Ranking minibinder variants against an HTH marR-type protein

The target was an HTH marR-type domain-containing protein from Actinomycetes.

Target sequence: MDLERRRTEQRPGYLVKRVQQMLRHASDEELRQSGLSISQYTVLRAVADHPGVSSAELARLCFVTRQSLQDVLSGLRTHELVVVAEQPTGGRARPVRLTPAGEHRLELADKVVDTVERRMLAGLSPDDRGRLTMLLTRCAENLTHPH

Starting binder: PTPAQRERQRLFEEQEREYLELARRAEAQGGGTPADQRRLHRMYLFLFFASFAFQDDDDADDQ

Structure prediction before any mutation:
């Protein structure tokens, strides 16, 4: 066994990267079982939290390009989870809203994605979970504030 | 980074700061009201998953 490789796998920076990658993978798996991609879930959540949002503002809120948003919205419209108005209203360009089916799908998806964090934390005590949060927060602060 | 990428990063960081501030206030109040808890949970879910979409789409702005 390569001692250099084994030490790399135990380094905190590598483990942070590995956990993030595994969280993304597990989230994709769980959401696919409910018929959604990560991007579709993110957009549905944003529409639910910002009623009447325009498609242009939605791309900004979801931190994606306009092209990526249109691709996501196309899939959501095909499954009748959202409606995109053809005509501007109240100064907004093409408002987006959830259908009742979209609201229901989002509610189910919320429950599914909650399982991912529970799986990650399985076997950790409440004290360990609190300590993990504190340590990760400190690491992030160190990288944000060089002083 | 492009101007569009900087703006998206700024918006993400702004929403993240709002979430963390609300979470800190709720913690100081024993978890806050049930409405506070629901709002924080929705903000958490959005920020958690948007971070994955943000990472993947940084280079695709074709304005």
């Amino acid at each position: 066994m390569d001692l250099e490789r084994r030490r790399t796998e135990q380094r905190p920076g590598y483990l942070v990267k590995r956990v993030q990658q595994m969280l993304r993978h597990a989230s994709d798996e769980e959401l696919r079982q409910s018929g959604l991609s990560i991007s579709q879930y993110t957009v549905l959540r944003a529409v639910a939290d910002h009623p009447g949002v325009s498609s242009a503002e939605l791309a900004r809120l979801c931190f994606v390009t306009r092209q990526s948003l249109q691709d996501v919205l196309s899939g959501l419209r095909t499954h009748e989870l959202v409606v995109v108005a053809e005509q501007p209203t109240g100064g907004r360009a093409r408002p987006v809203r959830l259908t009742p089916a979209g609201e229901h799908r989002l509610e189910l998806a919320d429950k599914v994605v909650d399982t991912v964090e529970r799986r990650m934390l399985a076997g950790l005590s409440p004290d360990d979970r609190g300590r993990l949060t504190m340590l990760l927060t400190r690491c992030a602060e160190n990288l944000t504030h060089p002083h | 980074p492009t101007p569009a990428q900087r703006e998206r990063q700024r918006l993400f960081e702004e929403q993240e700061r709002e979430y963390l501030e609300l979470a800190r206030r709720a913690e100081a109040q024993g978890g806050g009201t049930p409405a506070d808890q629901r709002r924080l949970h929705r903000m958490y879910l959005f920020l958690f998953f948007a971070s994955f979409a943000f990472q993947d789409d940084d280079d695709a702005d074709d304005q």

Every structure and verdict on binding here is a prediction from a modeled interface, not a measurement.

The first mutant, Q63Y, changed the binder's C-terminal loop residue, which had no lasting contact with the target. It was computed to be neutral, so the starting binder remained the current lead. Tyr63 found no partner either, which probably explains the result.

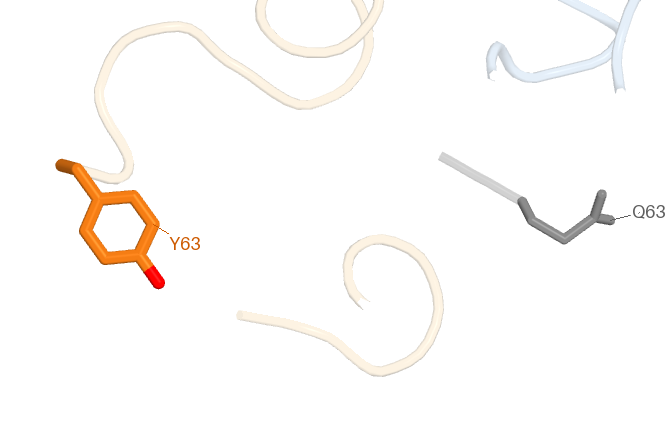
Q63Y is shown with the old binder laid onto the new pose, the old side chain gray and the new one orange, while target residues, blue in other close-ups, are too distant to draw. Here and below, any dashes link polar atoms that lie close in one sampled model; only those that persist from model to model count as bonds in the text.

D57A removed a helix 2 aspartate that lay against target Val64 and hydrogen-bonded to target Thr65 and Ser68. This too was computed to be neutral and was not kept. Ala57 held none of those contacts, suggesting they were worth little, as is common for polar groups that water can satisfy equally well.

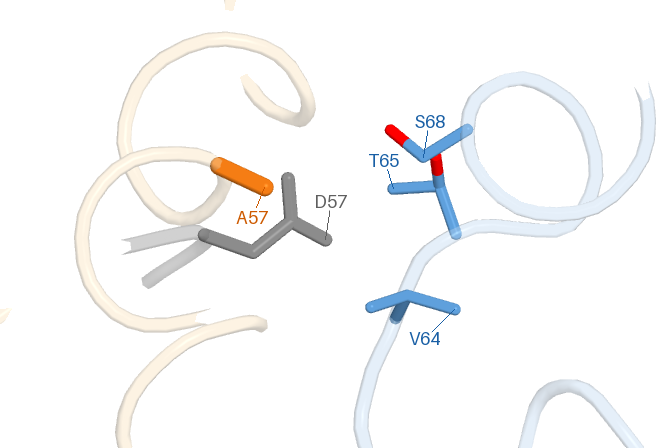
D57A is shown with target Val64, Thr65 and Ser68.

The next mutant paired D57A with R25E, at a helix 1 position clear of the target. The computed effect was negligible, and the current lead stayed. Neither Glu25 nor Ala57 engaged the target, and a new hydrogen bond from binder Gln55 to target Gln20 brought no evident net benefit.

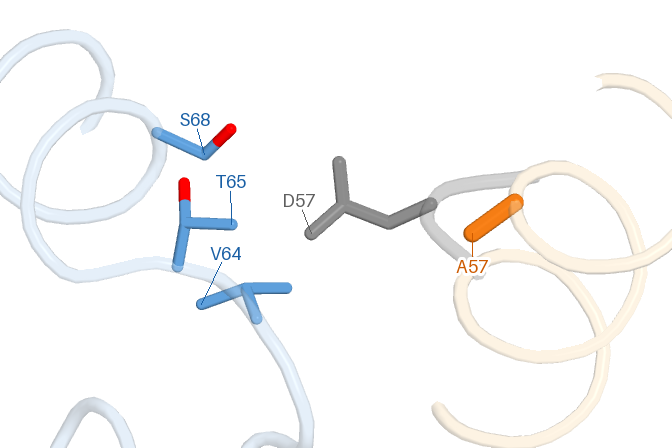
D57A from the double mutant appears beside target Val64, Thr65 and Ser68.

F49M replaced a helix 2 ring nestled among target Ser27, Ile38, Tyr41 and Val113. It was computed to be strongly favorable and became the current lead. Met49 touched the same residues, while binder Phe48 gained contact with target Val113. A flexible methionine may fit this largely hydrophobic pocket better than a rigid ring, letting its neighbor settle in too.

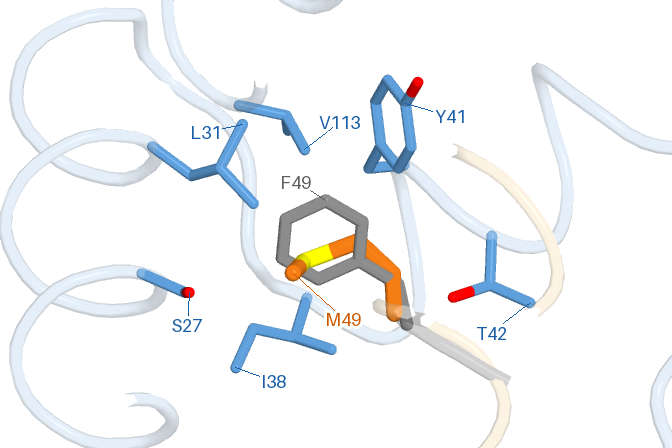
F49M is shown among target Ser27, Leu31, Ile38, Tyr41, Thr42 and Val113.

Y44W changed a helix 2 tyrosine that hydrogen-bonded to target Glu117, and came with M49F in the pocket. The pair was computed to be strongly unfavorable. Trp44 leaned on Glu117 without the hydrogen bond, and binder Leu45 and Phe48 lost contact with target Asp110 and Val113, respectively. Undoing F49M could account for the whole drop, so the effect of tryptophan remained unclear.

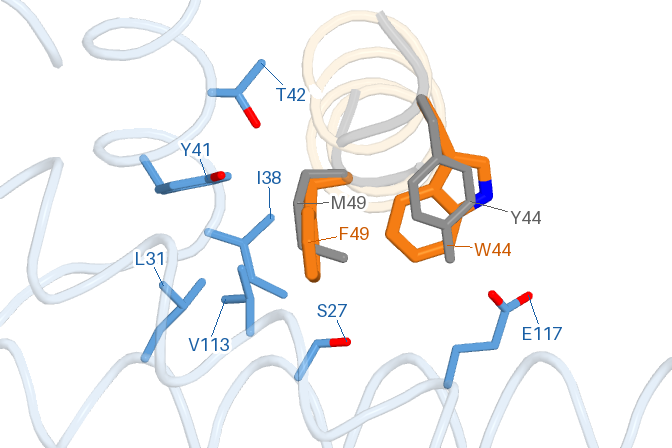
M49F and Y44W are shown with target residues including Ile38, Tyr41, Val113 and Glu117.

In helix 1, F12D replaced a ring that rested on target Phe63. The mutation was computed to be unfavorable. Asp12 still touched Phe63, but binder Phe54 left that ring, and new contacts formed around target Ser39 and Thr42. A carboxylate was probably a poor partner for an aromatic surface, since shielding a charge from water is costly.

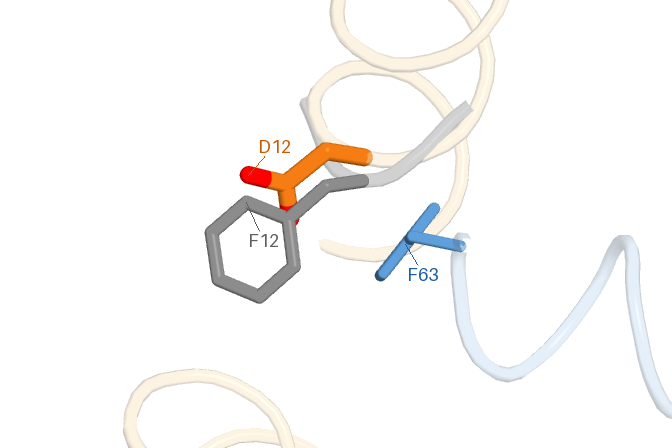
F12D is shown beside target Phe63.

Q15L altered another helix 1 residue lying against target Phe63. It came out neutral in the prediction and was set aside. Leu15 kept the contact, and binder Arg8 gained a hydrogen bond to the Phe63 backbone. This position apparently accepted a polar or a hydrophobic side chain about equally.

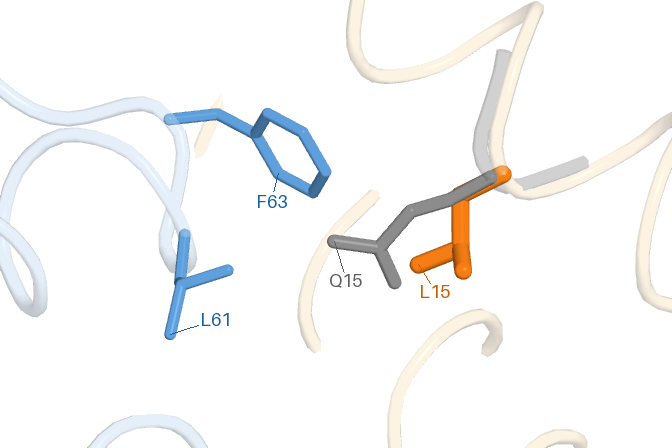
Q15L appears with target Leu61 and Phe63.

A53N enlarged a helix 2 alanine that only grazed target Ile38, Ser39, Thr42 and Val64. The result was computed to be neutral, leaving the current lead in place. Asn53 hydrogen-bonded to Ser39 and Thr42 and pressed against Val64, but those bonds may only have repaid the cost of stripping water from the amide.

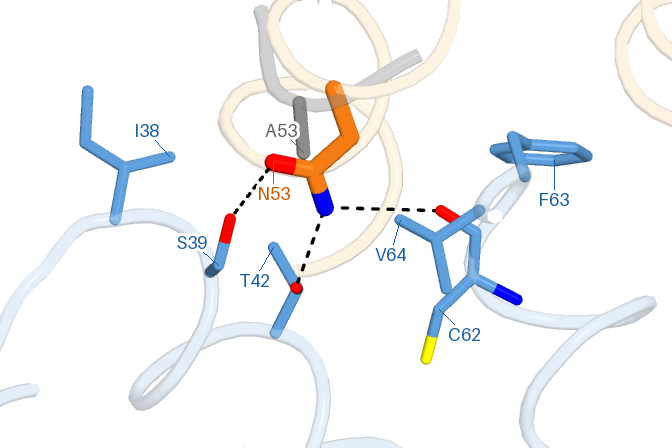
A53N is shown with target residues including Ile38, Ser39, Thr42 and Val64.

L11P changed a helix 1 leucine touching target Phe63, while D57T replaced the aspartate beside target Val64, Thr65 and Ser68. Together they were computed to be neutral, and neither was retained. Pro11 met target Arg60 instead, and Thr57 had no stable partner. Proline usually strains a helix, and the contacts did not explain why it was tolerated.

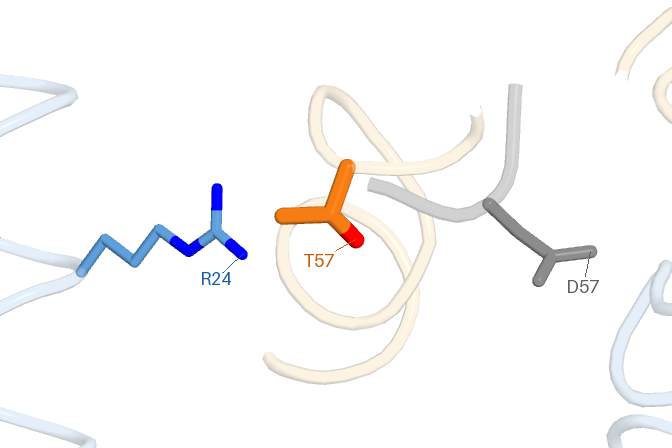
D57T is shown with target Arg24, with the old binder laid onto the new pose.

F46T and F52L removed two helix 2 rings. Phe46 had covered target Thr42, Arg45, Ala46, Cys62 and Phe63, and Phe52 had met target Gln20, Leu23, Arg24 and Ile38. This mutant was computed to be highly unfavorable. Thr46 hardly reached the target, and Leu52 kept only Leu23 and Arg24. Lost packing was the likely cause, though the share of each mutation could not be separated.

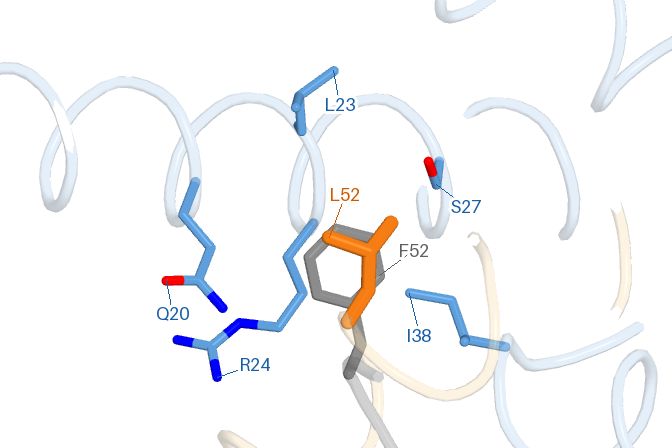
F52L is shown among target Gln20, Leu23, Arg24, Ser27 and Ile38.

M49F in the pocket was then combined with A50F, at the adjacent alanine touching target Phe63. The computed outcome was strongly unfavorable. The binder could not be placed reliably, so its new contacts were unknown. Phe49 had already ranked well below methionine, and a ring at position 50 may have added crowding.

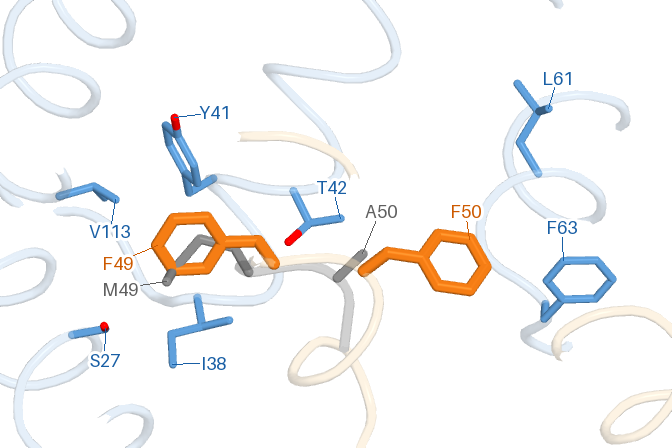
M49F and A50F appear with target residues including Ile38, Tyr41, Phe63 and Val113.

L45P and F54G changed two helix 2 residues, a leucine against target Asp110 and Val113 and a phenylalanine against target Phe63. They were computed to be unfavorable. Pro45 shifted to target Tyr41, Gly54 scarcely reached Phe63, and binder His41 lost its hydrogen bond to target Asp114. Proline and glycine both tend to destabilize helices, so either could have contributed.

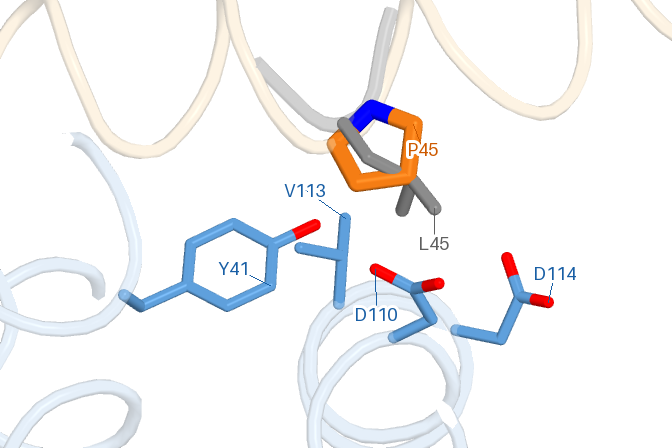
L45P is shown with target Tyr41, Asp110, Val113 and Asp114.

L45V shortened the same leucine, while D56N neutralized a helix 2 aspartate that formed a salt bridge with target Arg24. This combination was also computed to be unfavorable. Val45 touched target Tyr41 and Val113, and Asn56 merely brushed Arg24. The lost charge pair was a plausible cause, as was valine's weaker preference for helices.

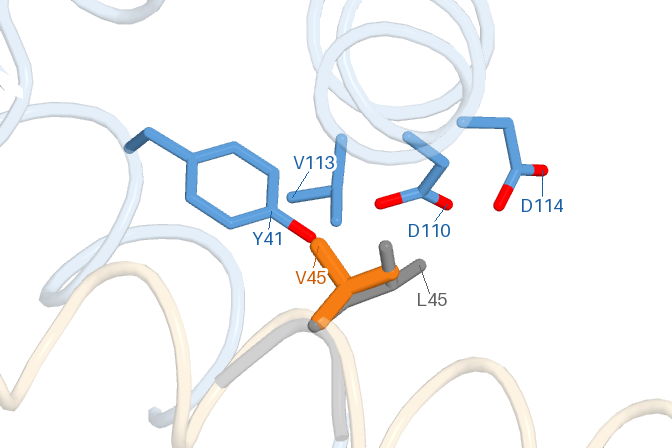
L45V appears beside target Tyr41, Asp110, Val113 and Asp114.

F12M, at the ring resting on target Phe63, came with L45D, at the leucine near target Asp110 and Val113. The pair was computed to be very unfavorable. Met12 kept its contact, but Asp45 sat close to target Asp110 and Asp114, and binder Phe48 lost Val113. Repulsion between the acids was the likeliest explanation, although neither mutation was tried alone.

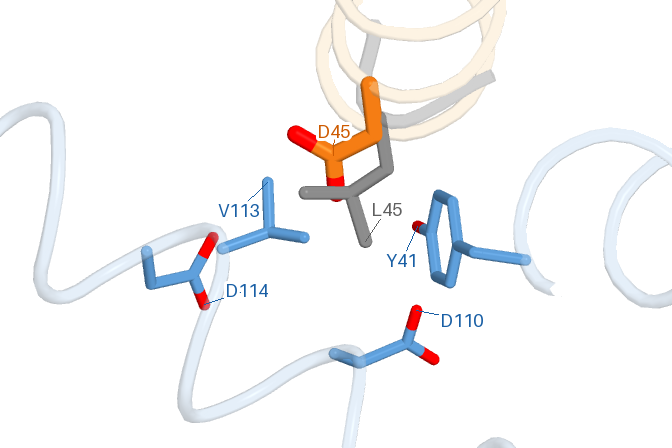
L45D is drawn with target Tyr41, Asp110, Val113 and Asp114.

R42H and F54K both fell in helix 2. Arg42 had formed a salt bridge with target Asp49 while crowding the like-charged target Arg45, and Phe54 had lain on target Phe63. Computed to be favorable, this mutant became the current lead. His42 gave up the salt bridge but hydrogen-bonded to Arg45, and Lys54 still touched Phe63. Relief of charge repulsion may have helped, though the gain could not be assigned to either mutation.

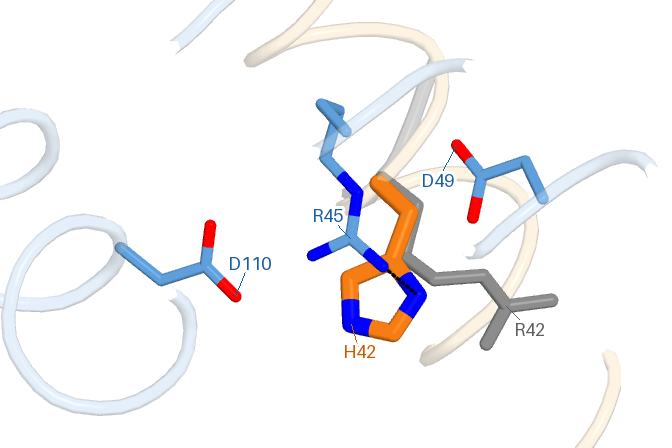
R42H is shown with target Arg45, Asp49 and Asp110.

Y44R replaced the tyrosine hydrogen-bonded to target Glu117. It was computed to be neutral and was not adopted. Despite its complementary charge, Arg44 formed no persistent contact, while binder His41 added packing against target Asp114. The tyrosine's hydrogen bond therefore seemed dispensable.

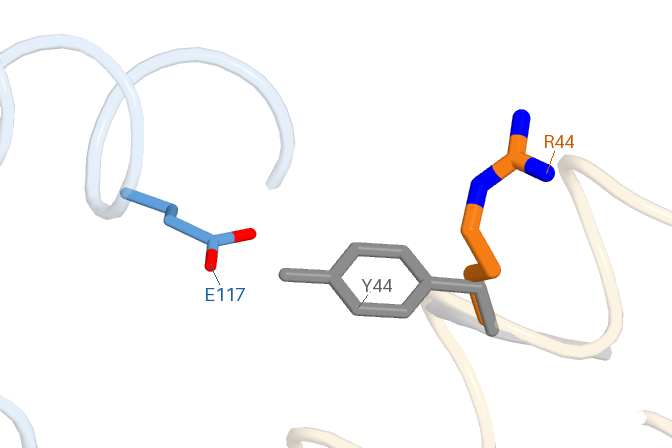
Y44R appears beside target Glu117.

L11T changed the leucine on target Phe63, and D57A again removed the aspartate by target Val64, Thr65 and Ser68. The pair was computed to be favorable, and both mutations joined the current lead. Thr11 kept Phe63 and hydrogen-bonded to target Arg60, while Ala57 only skimmed Phe63. The earlier neutrality of D57A pointed toward Thr11, but that comparison used a different background, so the credit stayed uncertain.

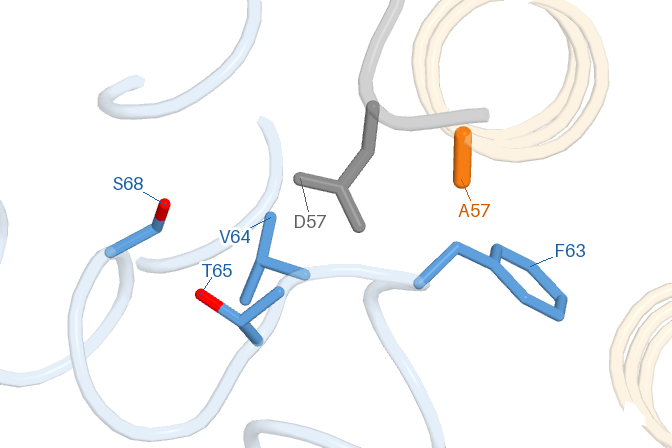
D57A is shown with target Phe63, Val64, Thr65 and Ser68.

L45N put an amide in place of the leucine against target Asp110 and Val113. The computed effect was neutral, so leucine stayed. Asn45 kept Val113 and hydrogen-bonded to target Asp114. Because asparagine resembles aspartate in size, this supported the idea that charge, more than polarity, had been the trouble with Asp45.

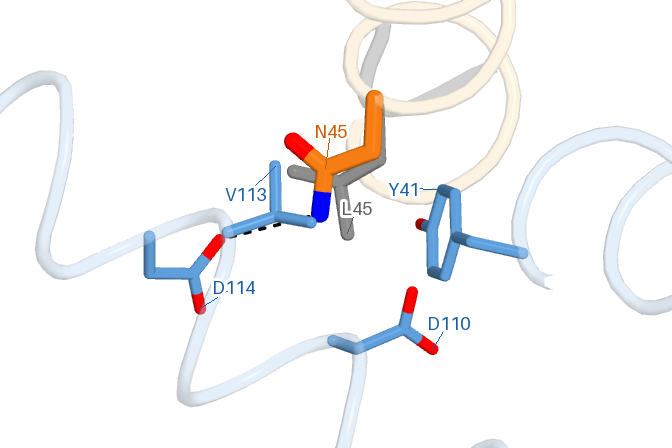
L45N is shown among target Tyr41, Asp110, Val113 and Asp114.

T11V swapped the hydroxyl that bonded to target Arg60 for a methyl group. It was computed to be neutral, and threonine was retained. Val11 touched target Arg60 and Phe63 without the hydrogen bond, suggesting that any benefit at this position came from a compact, branched shape.

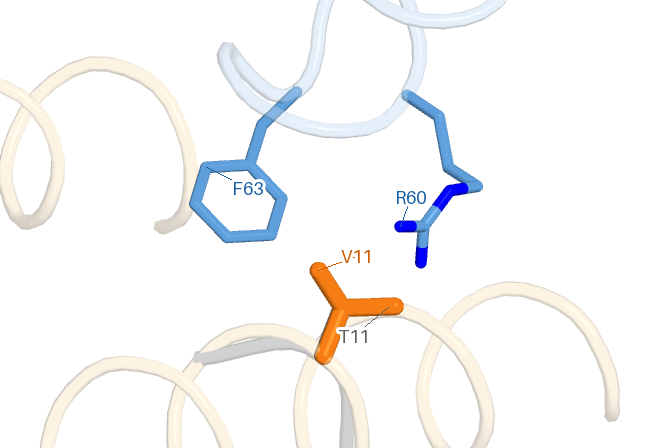
T11V appears with target Arg60 and Phe63.

The best design overall carried L11T, R42H, F49M, F54K and D57A. Its predicted binding was far more favorable than that of the starting binder, and its interface was modeled with confidence.

Final binder: PTPAQRERQRTFEEQEREYLELARRAEAQGGGTPADQRRLHHMYLFLFMASFAKQDADDADDQ

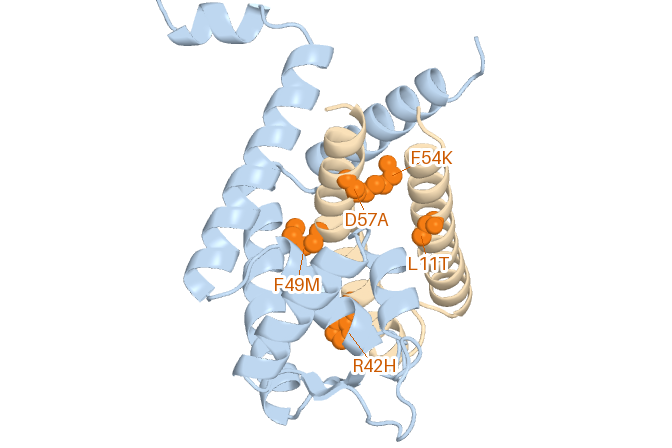
The whole final complex is shown with the target pale blue, the binder pale orange and the side chains that differ from the start as orange spheres.

The predictions favored a hydrophobic face on binder helix 2. The clearest preference was for methionine over phenylalanine at position 49, in the pocket formed by target Ser27, Ile38, Tyr41 and Val113. Binder Phe46, Phe48 and Phe52 supplied the surrounding packing, and shrinking Phe46 and Phe52 together was costly. A second patch centered on target Phe63, where the best design placed a compact Thr11, a hydrophobic Phe12, a small Ala50 and the long chain of Lys54.

Near the target's charges, the favored binder had histidine at position 42 beside target Arg45, leucine or asparagine at position 45 near target Asp110 and Asp114, and Asp56 paired with target Arg24. Hydrogen bonds from binder positions 11, 44, 53 and 57 appeared to add little. The predictions argued against aspartate at position 12 and, less certainly because the mutations came in pairs, against an acid at 45, a bulky ring at 50, loss of the charge at 56, and proline or glycine within helix 2.